The target was prefoldin subunit 4 from Rhodosorus marinus.

Target sequence: MSGMLKKEDESEKAVTLEDQKKINQFSRLLNEKLELQSFLSVRKELLQLYEDASDELTLAEDDEKVQFAVGDAFILTAKDEAEETVEQCKTEIVRTMEESQKEYDKRVESMTKLKTELYGKFGNSINLEEEA

Starting minibinder sequence: MTPLQQRMQRRAILRVELREEMVEAADRTVEALERGDEEEAKKWAIKLGVVGGVMGRPLQLIAEDEAEAAS

In silico complex, binder last:
Amino acid sequence: MSGMLKKEDESEKAVTLEDQKKINQFSRLLNEKLELQSFLSVRKELLQLYEDASDELTLAEDDEKVQFAVGDAFILTAKDEAEETVEQCKTEIVRTMEESQKEYDKRVESMTKLKTELYGKFGNSINLEEEA
Amino acid sequence: MTPLQQRMQRRAILRVELREEMVEAADRTVEALERGDEEEAKKWAIKLGVVGGVMGRPLQLIAEDEAEAAS
């Protein structure tokens, strides 16, 4: 009787050290992506706060001074200087959102490549899909 | 997490970040005054005022969220 019952298990793939490193890298990328998504969510609400502030400043008269309460004190500012400062804050928020979006997109791209490699080797033996 | 809890967490983060920006602006105002740079000090003081004014909305919304959670 030749070794009939003994054949390489074609449906089973051993996990190598390199495969484990790829799985770990995917997990790290997913965490970083989720952190970037959370950061962007906060930035969107912050940007709305400054847009609302800008809208309110537009209603003031051009020669009017604007008061900002800070604790128990007030800071009195020319309308145009306040508007310029709000716009500078908005610009910085947008800049950081654009940078973070690029970093988010890089993680999605790397995760897609790792998915292709790992699903190519392990097929339905591995699940790399995010839980909703 | 419920939608209310997610909203409360996001707003808590905003409060912390805005407070940190206010502290930085205040510190930079003082530093500029110490070296006699009055124009730079004015710029940071205006920033402090703007951030302080913007912070009022999140504080109000946090209070409303807390009242909703307590009902």
């Amino acid at each position: 009787m030749s070794g009939m019952l003994k054949k390489e298990d074609e449906s089973e793939k051993a996990v190598t050290l390199e495969d484990q490193k790829k799985i770990n890298q995917f997990s790290r990328l997913l965490n970083e992506k989720l952190e970037l998504q959370s950061f962007l969510s906060v930035r969107k609400e912050l940007l709305q706060l400054y847009e609302d502030a800008s809208d309110e400043l537009t209603l003031a008269e051009d020669d009017e001074k604007v008061q900002f309460a800070v604790g128990d004190a007030f800071i009195l500012t020319a309308k145009d200087e306040a508007e310029e400062t709000v716009e500078q804050c908005k610009t910085e928020i947008v800049r950081t959102m654009e940078e973070s979006q690029k970093e988010y997109d890089k993680r999605v791209e790397s995760m897609t490549k790792l998915k292709t490699e790992l699903y190519g080797k392990f097929g339905n033996s591995i699940n790399l899909e995010e839980e909703a | 997490m419920t939608p209310l809890q997610q909203r409360m967490q996001r707003r808590a983060i905003l409060r912390v970040e805005l407070r940190e920006e206010m502290v930085e602006a205040a510190d930079r105002t003082v530093e500029a005054l110490e070296r006699g740079d009055e124009e730079e000090a004015k710029k940071w003081a205006i920033k402090l005022g703007v951030v302080g004014g913007v912070m009022g909305r999140p504080l109000q919304l946090i209070a409303e969220d807390e009242a909703e959670a307590a009902s």

Every structure and binding effect reported here was computed rather than measured.

The first round made the swaps E17→Q + G49→F in the starting binder, which served as the baseline. E17, on the binder's first helix, had formed a salt bridge with target R43, while G49, on its second, had grazed target F68, V70 and I75. The variant's predicted affinity was lower than the baseline's. Q17 lost the salt bridge, and although F49 reached target V66 and F68, binder L48 and V50 lost packing nearby. The missing charge, crowding by the ring, or both could have been responsible.

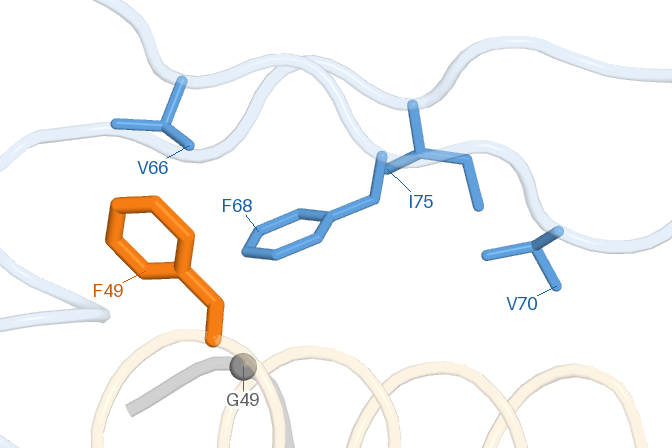
G49→F beside target V66, F68, V70 and I75, with the old side chain in gray, the new one in orange and target residues in blue. Throughout, dashed lines are the polar contacts of just the one model drawn; the text counts only contacts that most of the models share.

The next round combined L14→F + K47→R. L14 had rested against target V42, E45 and L46, and K47 against target T85 and C89. The prediction was for much weaker binding. F14 no longer reached L46, and R47 kept only C89. The binder shifted, gaining contacts elsewhere but losing several along its first helix, including R11's salt bridge. Either larger side chain may have unseated it.

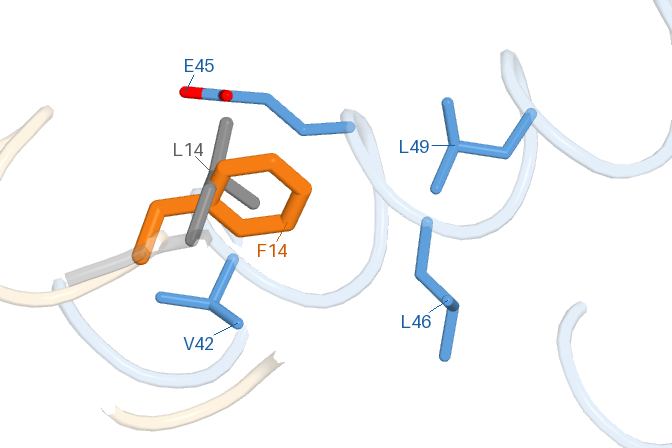
L14→F with target V42, E45, L46 and L49, the old binder laid onto the new pose.

In K47→F + L48→F, the same lysine was replaced along with its neighbour, which had lain against target V70 and I75. The computed result was a loss in binding. F47 retained T85 and C89, whereas F48 exchanged I75 for target A69. A flat ring may have fitted this strand surface less well than leucine, though the swaps were not tested separately.

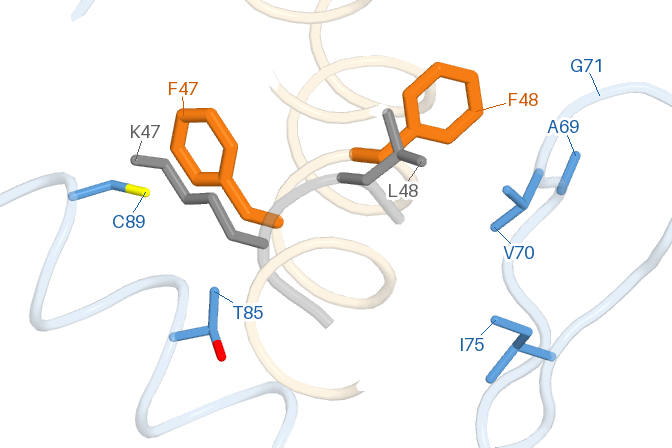
K47→F + L48→F near target A69, V70, G71, I75, T85 and C89.

R10→I replaced a first-helix arginine that had touched target S41 and V42 and formed a salt bridge with target E45. Affinity was expected to decrease sharply. The variant could not be placed on the target with confidence, so its contacts were uncertain. Isoleucine has neither arginine's reach nor its charge, and both may have helped to anchor this helix.

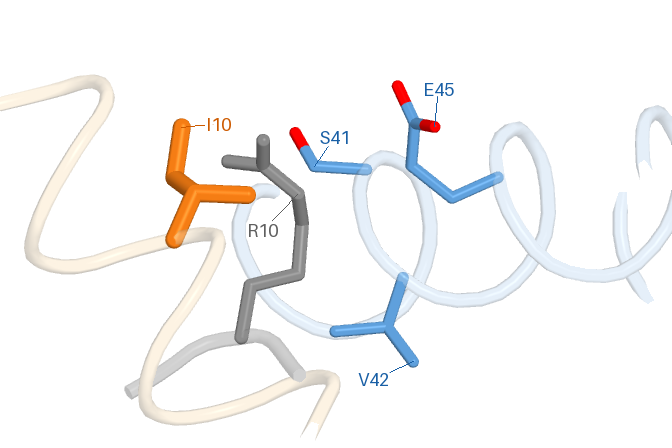
R10→I with target S41, V42 and E45.

V54→A shortened a second-helix side chain that had sat against target L49 and Y50. Modelled affinity was far below the baseline's. Alanine kept Y50 but lost L49, suggesting that valine's two methyl groups filled an important hydrophobic space.

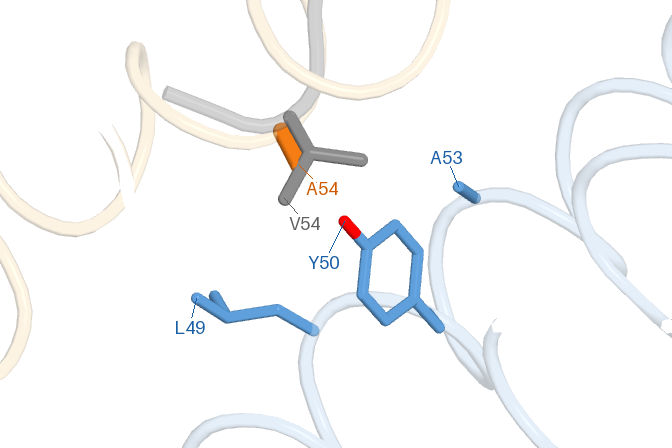
V54→A with target L49, Y50 and A53.

A45→G removed a binder methyl group that had only brushed target I75. Predicted binding was essentially no different. Glycine remained at the fringe of I75, and there had probably been little packing to lose.

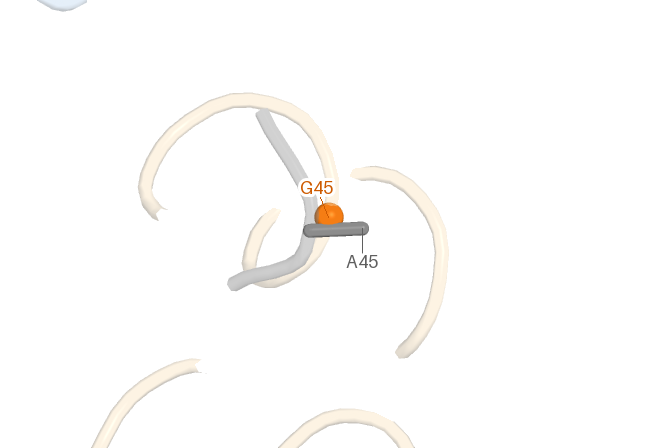
A45→G, with no target residue close enough to be drawn.

K47→W + L48→W revisited the binder pair that had covered target T85 and C89, and V70 and I75, respectively. The prediction was a large loss in binding. W47 held both its partners, but W48 lost I75 and scarcely met V70. As with the phenylalanines, the rings may have been too bulky, or the lysine's charge may have been missed.

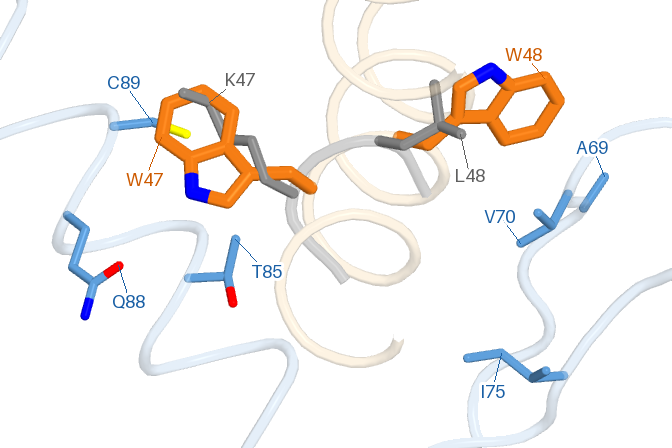
K47→W + L48→W near target A69, V70, I75, T85, Q88 and C89.

A45→V enlarged the binder alanine at the edge of target I75. Affinity was expected to stay about level. Valine did settle against I75, but the similar results for glycine, alanine and valine implied that this position contributed little.

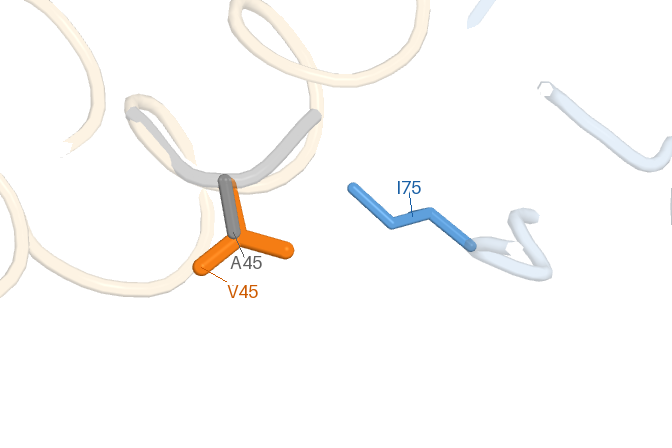
A45→V beside target I75.

G52→S + G53→W changed adjacent glycines in the second helix, which had made only glancing contact with target A69 and F68, respectively. Predicted affinity was higher, and this variant became the baseline. S52 formed a hydrogen bond to the backbone of A69, while W53 spread across target A53, E56, L57 and F68. The indole probably filled a largely hydrophobic space that glycine had left empty, and replacing glycines may also have steadied the helix. The gain could not be assigned to either swap alone.

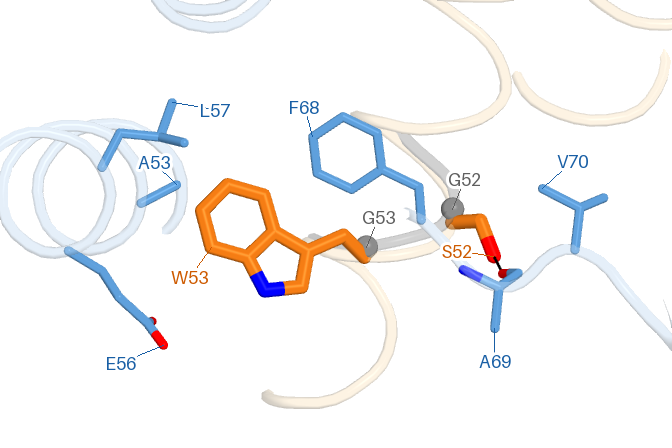
G52→S + G53→W with target A53, E56, L57, F68, A69 and V70.

R10→W + G49→D was made on this new baseline. R10 had touched target S41 and V42 and paired with E45, and G49 had lain just within reach of target F68, V70 and I75. Binding was computed to be much weaker. W10 kept the arginine's neighbours but, like isoleucine, could not form a salt bridge. D49 pressed a charge against hydrophobic F68 and I75, and binder L48 lost I75. Both swaps plausibly carried a cost.

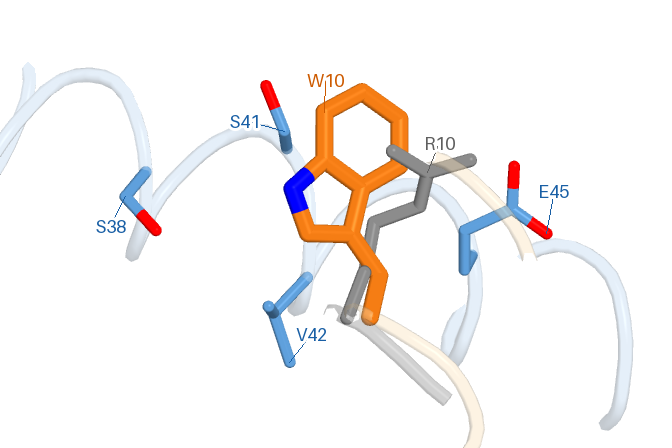
R10→W with target S38, S41, V42 and E45.

I46→T altered a second-helix residue that had contacted target T77, E81 and T85. The prediction was no appreciable change in binding. Threonine gave up E81 but kept the two target threonines, so a smaller branched side chain apparently sufficed on this fairly polar patch.

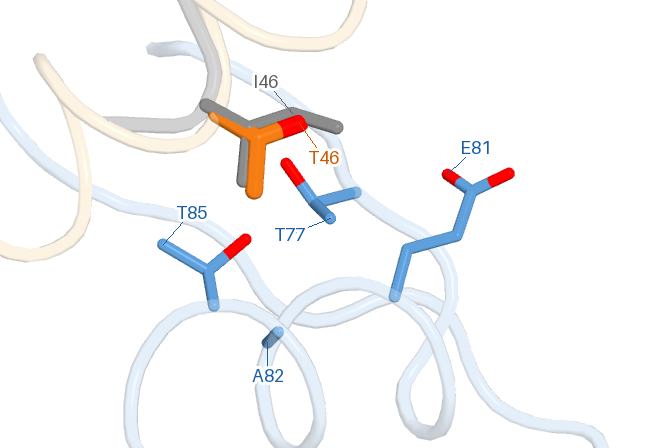
I46→T with target T77, E81, A82 and T85.

V54→P returned to the binder valine seated on target L49 and Y50. A steep decrease in affinity was predicted. Proline touched both residues, so the contacts did not explain the result. Lacking a backbone amide hydrogen, it may have disturbed the helix.

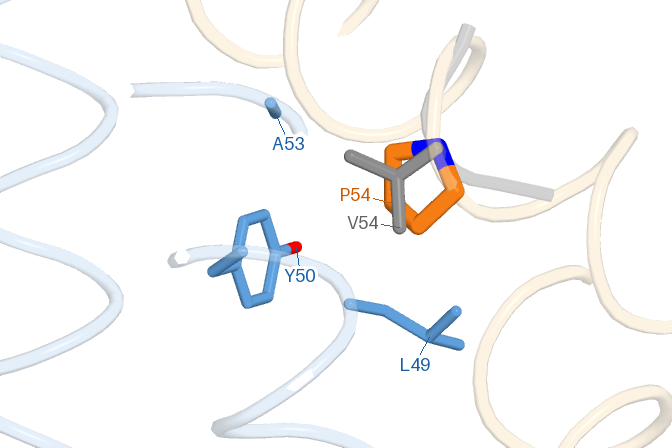
V54→P with target L49, Y50 and A53.

R11→H replaced the second of the binder's arginines paired with target E45. Modelled affinity was similar to the baseline's. Histidine offered E45 a hydrogen bond instead, which was perhaps enough while R10 remained in place.

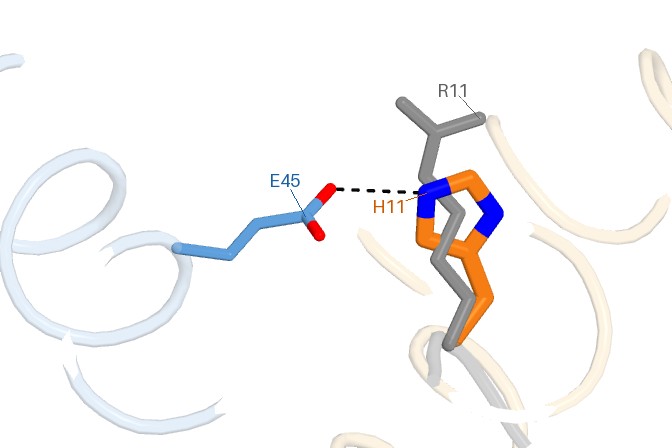
R11→H beside target E45.

G49→M + V54→L enlarged both the glycine skirting target F68, V70 and I75 and the valine on target L49 and Y50. On this prediction, binding was far weaker. M49 met F68 and I75, and L54 kept valine's partners, but the binder moved, and its I46, K47 and L48 lost target T77, T85 and I75, respectively. Added bulk at either site may have levered the helix away. All three replacements of G49 had coincided with L48 losing I75, although none was tested alone.

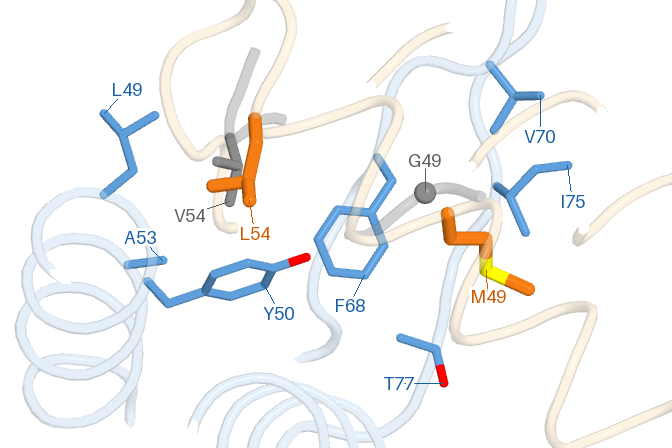
G49→M + V54→L near target L49, Y50, A53, F68, V70, I75 and T77.

K42→R exchanged the binder lysine that had formed a salt bridge with target E81. The computed effect on binding was negligible. Arginine preserved the bridge, suggesting that either positive side chain could serve.

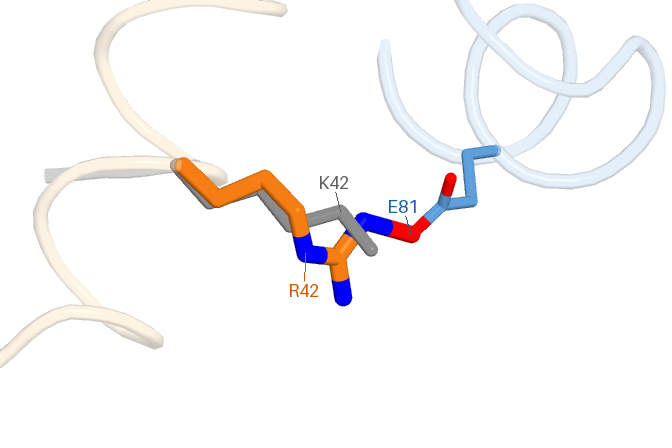
K42→R beside target E81.

P58→V replaced a second-helix proline that had rested on target L49. Affinity was predicted to increase, and the swap was kept. Valine hardly reached L49, binder R57 lost its contact with that residue, and the hydrogen bond from binder S52 disappeared, so the contacts did not account for the gain. Removing proline may instead have allowed a more regular helix.

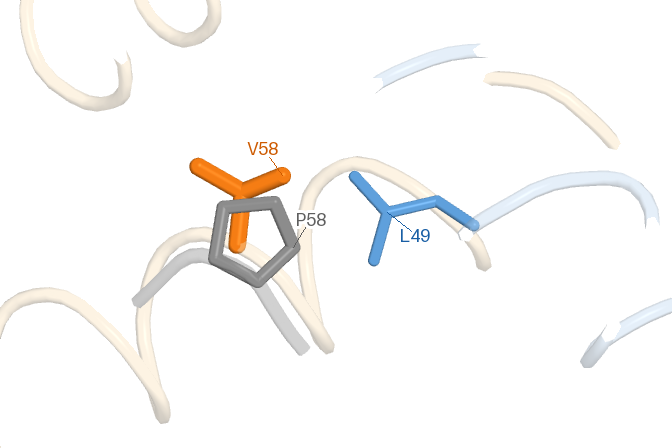
P58→V beside target L49.

The best design thus carried G52→S + G53→W + P58→V. It was predicted to bind far better than the starting binder, with a confidently modelled interface.

Final minibinder sequence: MTPLQQRMQRRAILRVELREEMVEAADRTVEALERGDEEEAKKWAIKLGVVSWVMGRVLQLIAEDEAEAAS

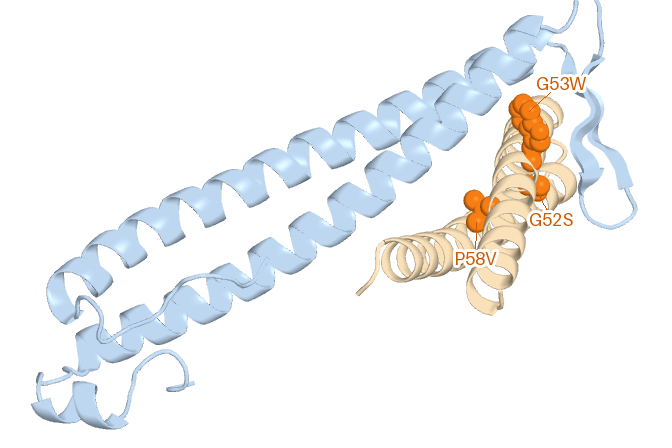
The final complex, with the target in pale blue, the binder in pale orange and side chains that differ from the start as orange spheres.

Taken together, the predictions favored a first helix that met the target's charges: arginine at binder position 10 against target E45 and, less certainly, glutamate at 17 against target R43, with L14 lying on target V42 and L46. On the second helix they favored a close hydrophobic fit, with L48 on target V70 and I75, V50 on target F68, T85 and V86, and valine at 54 on target L49 and Y50. Tryptophan at 53, introduced with serine at 52, covered the patch around target L57 and F68, and valine was preferred to proline at 58. Binder positions 11, 42, 45 and 46 tolerated the modest swaps tried.

The predictions disfavored uncharged hydrophobic residues at binder position 10, and alanine or proline at 54. On the weaker evidence of paired swaps, they also argued against leucine at 54, aromatic rings at 14, 47 and 48, arginine at 47, and anything larger than glycine at 49.